# Reviewing a nanobody interface on Wag31

A lone phenylalanine in a glycine-rich loop marks this site on Wag31, a cell wall synthesis protein of Actinomycetes. Beside it lie an acidic helix and a second loop with backbone available for hydrogen bonding.

Target sequence: MRDGRDGARGFGGGLTADDIRDVAFGKPPLGRSGYAQDAVDAFLDRIEGEFRSGRFTLTAADIREIAFARPRFGRRGYNEEEVDAFLDLIETEIRRRGGR

Starting nanobody: QVQLVESGGALVQPGGSLRLSCAASGFVSDIISMRWYRQAPGKEREWVAAINYLDGDTTYEDSVKGRFTISRDDARNTVYLQMNSLKPEDTAVYYCAAVTARLDPSSRRLVIRTHWGQGTQVTVSS

Here is the predicted structure of the unmutated complex.
Amino acid sequence: MRDGRDGARGFGGGLTADDIRDVAFGKPPLGRSGYAQDAVDAFLDRIEGEFRSGRFTLTAADIREIAFARPRFGRRGYNEEEVDAFLDLIETEIRRRGGR
Amino acid sequence: QVQLVESGGALVQPGGSLRLSCAASGFVSDIISMRWYRQAPGKEREWVAAINYLDGDTTYEDSVKGRFTISRDDARNTVYLQMNSLKPEDTAVYYCAAVTARLDPSSRRLVIRTHWGQGTQVTVSS
């Protein structure tokens, strides 16, 4: 009856503020530090707020050009490729909502 | 749960062309992006190209713009990288990556994961 495929359905209907709040990234691979978690979290918190309000000061170009700090020594970062790909989803959604 | 197999790497002369393939299998419905990376000897892996599965948009690293084209064939679950006007500095192991997104209803987290192929060697030698 119901099949097991469900990840694409949420993104086919568009990315939401709840998706941004709930996202989880893995660790960087061995030998890579990744992106500083506090930097990524702060940026995503701003994006979540803009999605909830519907008022966008961030543009697609801002998302594409963001650069994150590296973690401080001994701190855990986020997987860069996973963060980058999620930012691509955000960029697409900003364009869908008529953003620049 | 996603398996990727790259093929098409070869030795070519400068100015030549190659087409790389990346066949995806397993839980391919969760894929939100397919991406190509490369790693030259002694260098860090660098992003080369991406295709967004939601809108079909493609993006490229500056040094390959106009020379490389990423494309997809949904019927075969395969992504291609067409590489033209190859230069010695394009010599690298090329990796395909699939990025998946899955909502985990028990934790309520949107889990993003990267899946990698084993890579295919491209050598551009005069």

All structures and binding outcomes here are computed predictions, and none comes from an assay. Each candidate is compared with the parent, the best design so far. Numbering is sequential along each chain, with no antibody scheme, and residues belong to the binder unless marked as the target's.

## The CDR3 loop and the CDR1 salt bridge

N52L+L103W is predicted to be beneficial and becomes the parent. In CDR2, Leu52 trades a hydrogen bond to target Thr92 for packing against target Leu89 and Thr92. In CDR3, where Leu103 has no stable partner, Trp103 rests on target Arg5 and Asp22 and hydrogen-bonds to the target backbone at Arg5 and Gly7. The larger ring plausibly extends the interface, although either substitution could contribute.

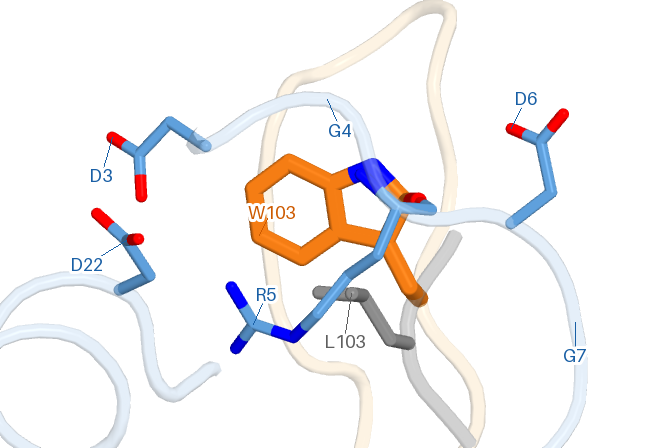
L103W near target Arg5, Gly7 and Asp22, with the old side chain gray, the new one orange and target residues blue. Here and below, any dashes link polar atoms that lie close in one sampled model; some don't hold up in repeat predictions, and the text doesn't count them.

I32W+R35G+R113L is predicted to be strongly deleterious, and no reliable complex emerges. In the parent's CDR1, Ile32 contacts target Phe11 and Leu89, while Arg35 forms a salt bridge with target Asp88. Arg113 in CDR3 only grazes the target. Crowding by tryptophan and loss of the charge pair are both possible causes.

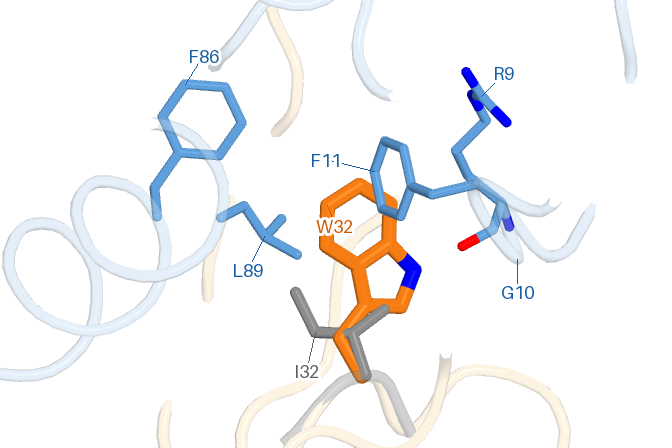
I32W overlaid on the parent's pose, near target Phe11, Phe86 and Leu89.

The prediction for R35Y+P105K is deleterious. Tyr35 still touches target Ala85 but replaces the salt bridge to target Asp88 with a hydrogen bond, and Leu52 loses target Leu89. Position 105 in CDR3 has no lasting contact either way, so the missing charge at 35 is the likelier explanation.

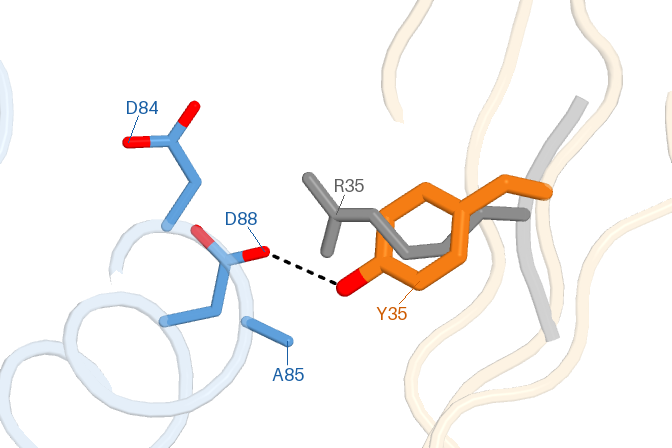
R35Y beside target Asp84, Ala85 and Asp88.

V99Y+R109V+I112Y, all in CDR3, is predicted to be severely deleterious. The candidate cannot be placed with confidence. In the parent, Val99 meets target Ala85, Arg109 hydrogen-bonds to the backbone of target Asp22 and Val23, and Ile112 nestles among target Val23, Phe25, Glu82 and Phe86. The tyrosines may be too bulky, and valine's side chain cannot supply arginine's hydrogen bonds.

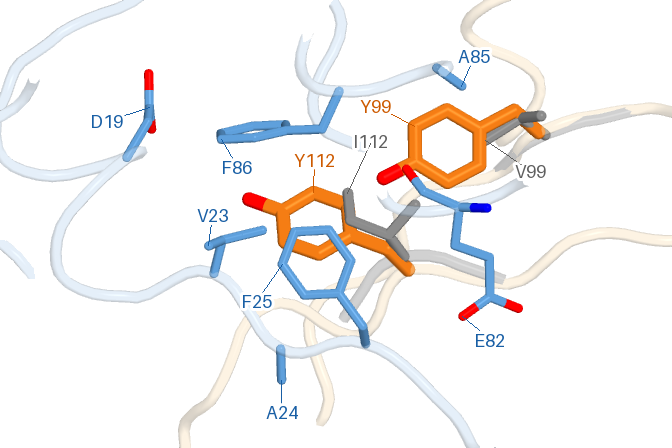
I112Y+V99Y overlaid on the parent's pose, near target Phe25, Ala85 and Phe86.

S29D+W103L is predicted to be deleterious. Position 29 in CDR1 stays without a regular partner. Leu103 merely brushes target Gly7 and Ala8, giving up tryptophan's contacts with target Arg5 and Asp22. This suggests that the ring matters, though an effect of the added negative charge remains possible.

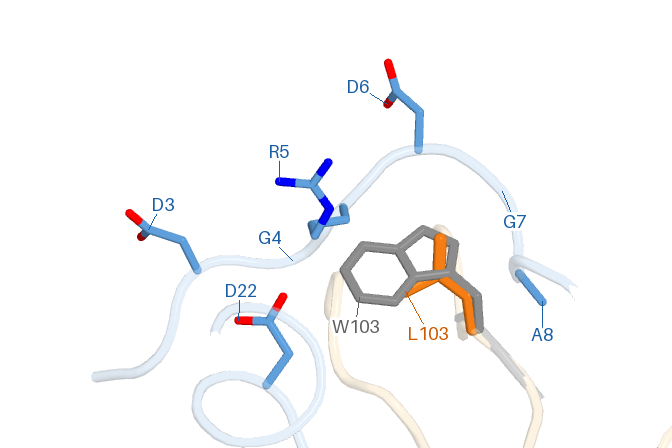
W103L near target Arg5, Gly7, Ala8 and Asp22.

W103E+V111W+T114R, again within CDR3, is also predicted to be deleterious. Glu103 only skims target Arg9, whereas Trp111 gains packing on target Ala24 and Phe25. Arg114 exchanges a backbone hydrogen bond to target Glu82 for salt bridges with target Glu81 and Asp88. The binder shifts, Arg35 loses its own salt bridge, and framework Tyr37 leaves target Glu81. The new contacts apparently fail to repay these losses.

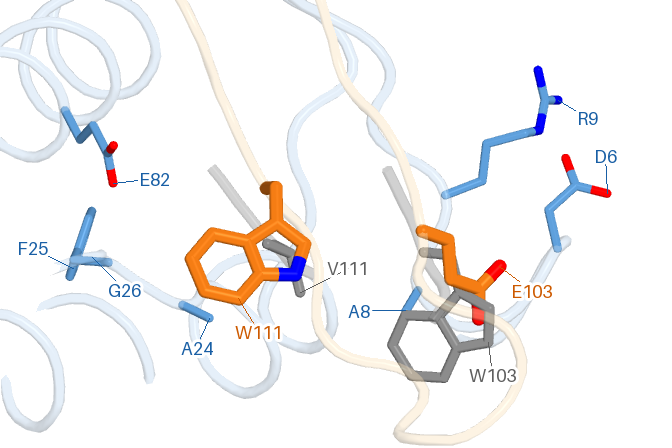
W103E+V111W with target Arg9, Ala24 and Phe25.

For R35L+R109W, the predicted effect is deleterious. Leu35 has no hold on the target's acidic helix. Trp109 lies against target Asp22, Val23 and Ala24 without arginine's hydrogen bonds, while Leu54 and Trp103 lose packing. Both substitutions remove polar interactions that hydrophobic surface seems unable to replace.

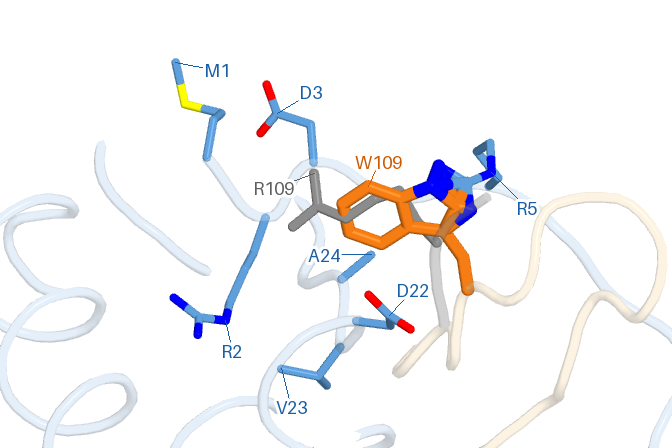
R109W beside target Asp22, Val23 and Ala24.

## The helix face and the phenylalanine loop

L54I+R109K is predicted to be deleterious despite its conservative chemistry. Residue 54 in CDR2 moves from target Phe11 to target Thr92, Arg95 and Arg96. Lys109 keeps none of arginine's stable contacts, perhaps because its single amine spans neighboring backbone carbonyls less well than a guanidinium group does.

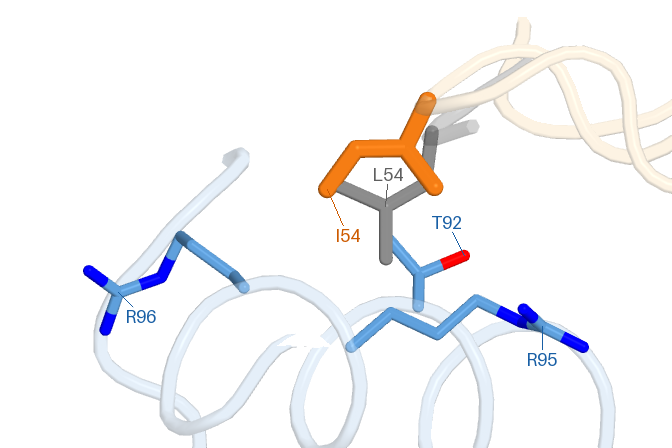
L54I near target Thr92, Arg95 and Arg96, with the parent overlaid on the candidate's pose.

A50R+A101F+I112V is predicted to be strongly deleterious. Arg50 in CDR2 gains a salt bridge to target Asp88, and residue 101 in CDR3 leaves target Phe11 for target Leu15, Phe86 and Leu89. The shorter Val112 retains its backbone pairing but loses target Val23 and Phe86. An underfilled pocket at 112 or crowding from the larger residues may outweigh the gains.

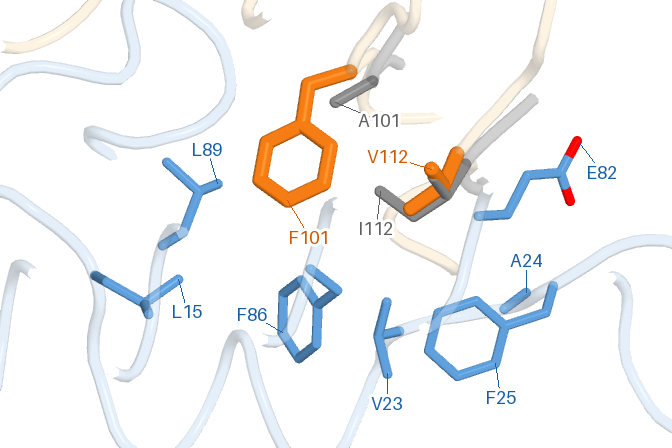
I112V+A101F among target Leu15, Val23, Phe25, Phe86 and Leu89.

S29F+D30L+D57R is predicted to be beneficial, and all three substitutions carry forward. In CDR1, Phe29 finds no steady partner, but Leu30 settles against target Gly10 and Phe11, a surface suited to a nonpolar side chain. The former aspartate only grazes target Ala8. In CDR2, Arg57 turns a salt bridge with target Arg95 into a close pairing of like charges, and elsewhere Ile112 loses target Phe86. Leu30 offers the most plausible gain, but no candidate isolates it.

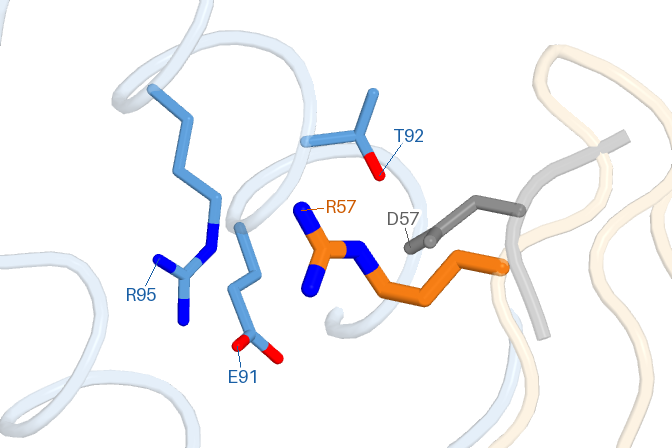
D57R near target Glu91, Thr92 and Arg95.

## The CDR3 tip and the CDR2 edge

Against this new parent, W103Q+R108Y is predicted to be deleterious. Gln103 surrenders packing on target Arg5, Asp6 and Asp22 and scarcely reaches target Arg9. Position 108 in CDR3 is peripheral with either side chain, so the lost tryptophan is again the likelier cause.

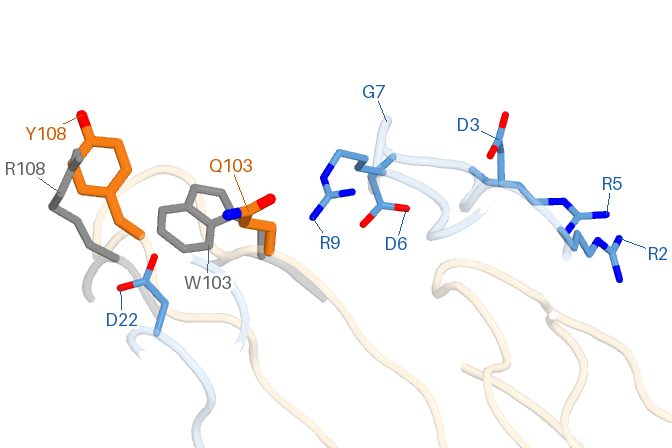
W103Q+R108Y near target Arg5, Asp6, Arg9 and Asp22.

L30N+L52N is predicted to be neutral, and the parent stays. Asn30 lets go of target Gly10 and Phe11. Asn52 swaps leucine's packing for hydrogen bonds to target Thr92 and the backbone of target Asp88, while Ile112 regains target Phe86. A loss at one position may cancel a gain at the other.

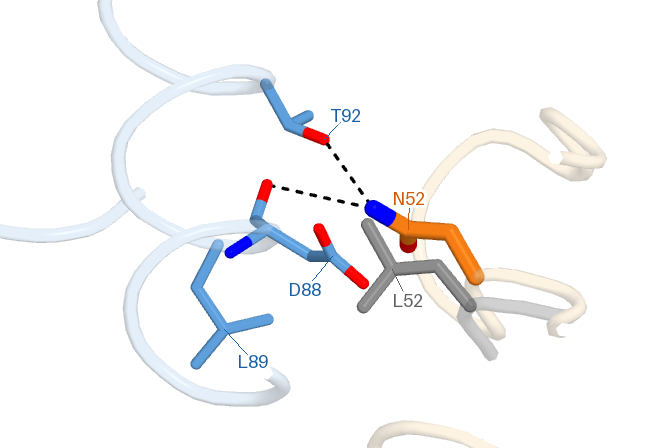
L52N beside target Asp88, Leu89 and Thr92.

A deleterious effect is predicted for R35P+L54I. Pro35 removes the salt bridge to target Asp88 and may distort its own strand. Ile54 keeps target Phe11 and Leu89 and adds target Thr92, although Leu110 in CDR3 loses target Phe11. The result fits a need for arginine at 35 without showing that Ile54 is harmless.

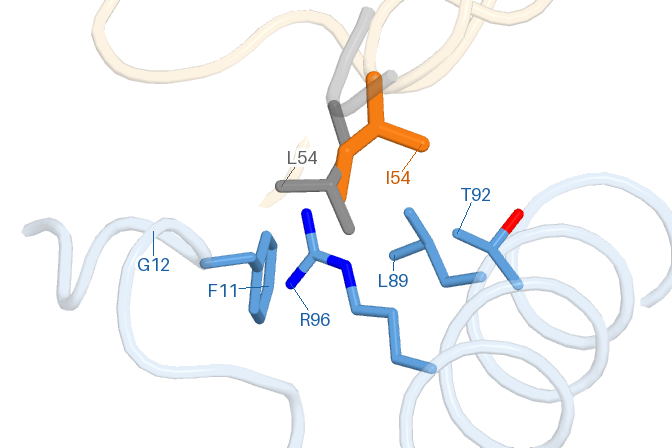
L54I among target Phe11, Leu89 and Thr92.

## The CDR3 base and the length of the helix

L52N+T114A is predicted to be beneficial and supplies the next parent. Asn52 again hydrogen-bonds to target Thr92 and the backbone of target Asp88, and Ile112 recovers target Phe86. Ala114 keeps the backbone hydrogen bond to target Glu82, replacing threonine's side-chain bond with packing. A polar residue at 52 and a compact one at 114 appear to suit the helix, though their shares are unresolved.

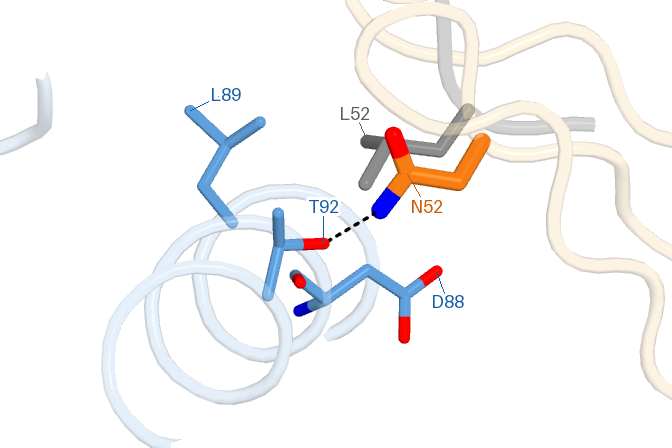
L52N with target Asp88, Leu89 and Thr92.

L30M+W103E+I112R is predicted to be severely deleterious, leaving no dependable binding pose. Met30 replaces a leucine lying on target Phe11, and Glu103 puts an acid where tryptophan meets target Asp22. Arg112 would have to fit a long, charged side chain into a largely hydrophobic pocket. The last two substitutions seem the harder to accommodate.

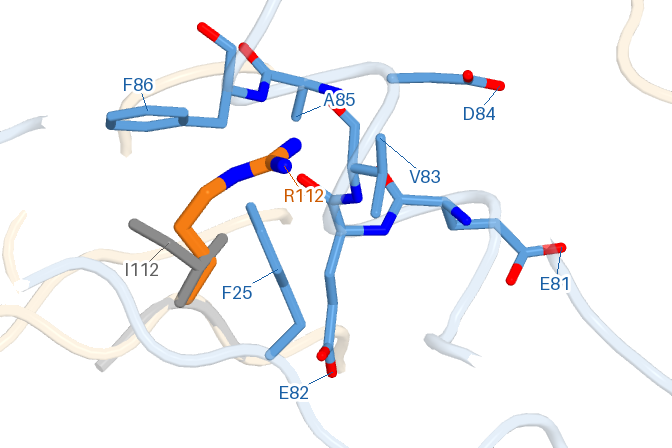
I112R overlaid on the parent's pose, near target Phe25, Glu82 and Phe86.

The prediction for R35S+D55S+R57E is strongly deleterious. Ser35 loses the salt bridge to target Asp88, and Ser55 in CDR2 loses aspartate's hydrogen bond to target Thr92. Glu57 pairs with target Arg64 in a shifted pose that separates Tyr37 from target Glu81. Relieving the like-charge contact with target Arg95 apparently cannot offset two lost anchors.

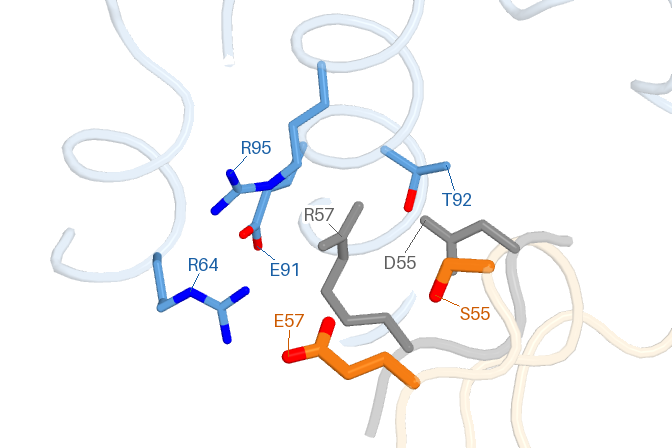
R57E+D55S with target Arg64, Thr92 and Arg95.

I32V+A114I is predicted to be deleterious. Val32 holds target Phe11 and Leu89 but no longer reaches target Ala85. Ile114 adds contact with target Glu81, yet Asp55 detaches from target Thr92 farther along the helix. Less bulk at 32 or more at 114 may change how the binder sits.

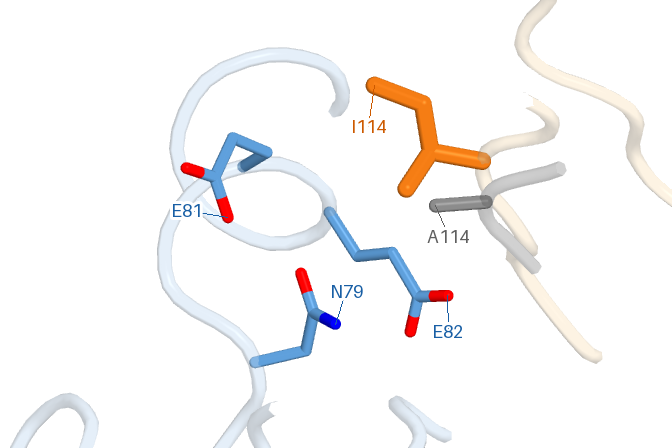
A114I beside target Asn79, Glu81 and Glu82.

S33Y+R57W is predicted to be strongly deleterious. Where Ser33 in CDR1 hardly meets the helix, Tyr33 presses on target Ala85 and Asp88 and hydrogen-bonds to the latter. Trp57 removes the like-charge pairing with target Arg95 and makes no stable contact. These contacts do not explain the large setback.

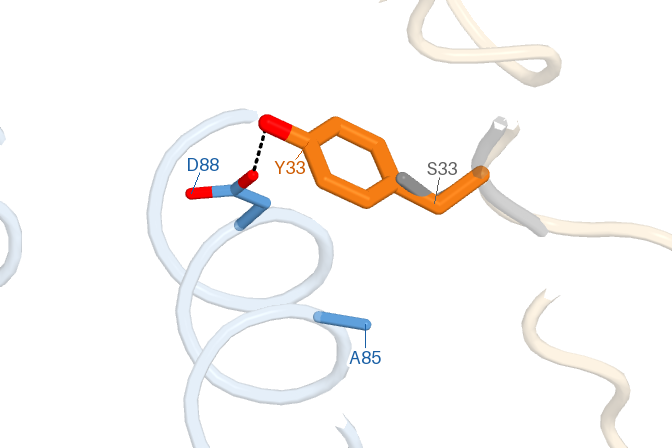
S33Y beside target Ala85 and Asp88.

## The whole interface

The best design overall carries S29F+D30L+D57R+L103W+T114A, with position 52 back at its original asparagine. It is predicted to be far better than the start, and its interface is modelled with confidence.

Final nanobody: QVQLVESGGALVQPGGSLRLSCAASGFVFLIISMRWYRQAPGKEREWVAAINYLDGRTTYEDSVKGRFTISRDDARNTVYLQMNSLKPEDTAVYYCAAVTARWDPSSRRLVIRAHWGQGTQVTVSS

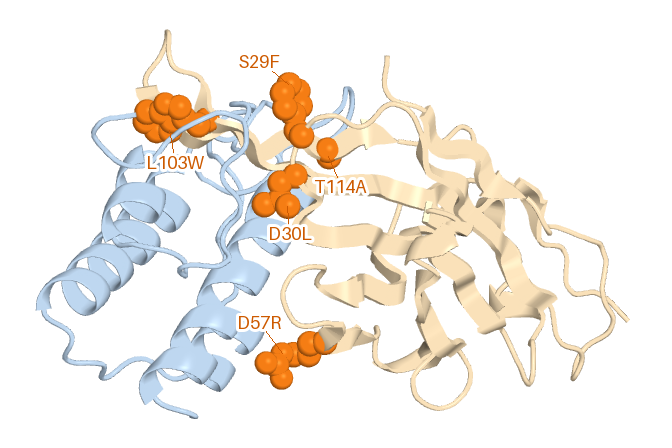
The final complex, with the target pale blue, the binder pale orange and side chains that differ from the start as orange spheres.

Because every candidate combines substitutions, preferences at single positions are inferences. Around target Phe11, the predictions favor a nonpolar cluster of Leu30, Ile32, Leu54, Ala101 and Leu110. Along target Asp22 to Phe25, they favor a broad aromatic ring at 103, arginine's hydrogen bonds at 109, and backbone pairing through Leu110 and Ile112, with the isoleucine filling the adjacent pocket.

On the helix, the favored arrangement pairs Arg35 with target Asp88, directs polar Asn52 and Asp55 toward target Thr92, and keeps positions 33, 99 and 114 compact. Phe29 and Arg57 are retained without clear evidence that either helps. The predictions argue against replacing Arg35, Trp103, Arg109 or Ile112, and against aromatic bulk at 32, 33, 99 or 101, even where it adds contacts.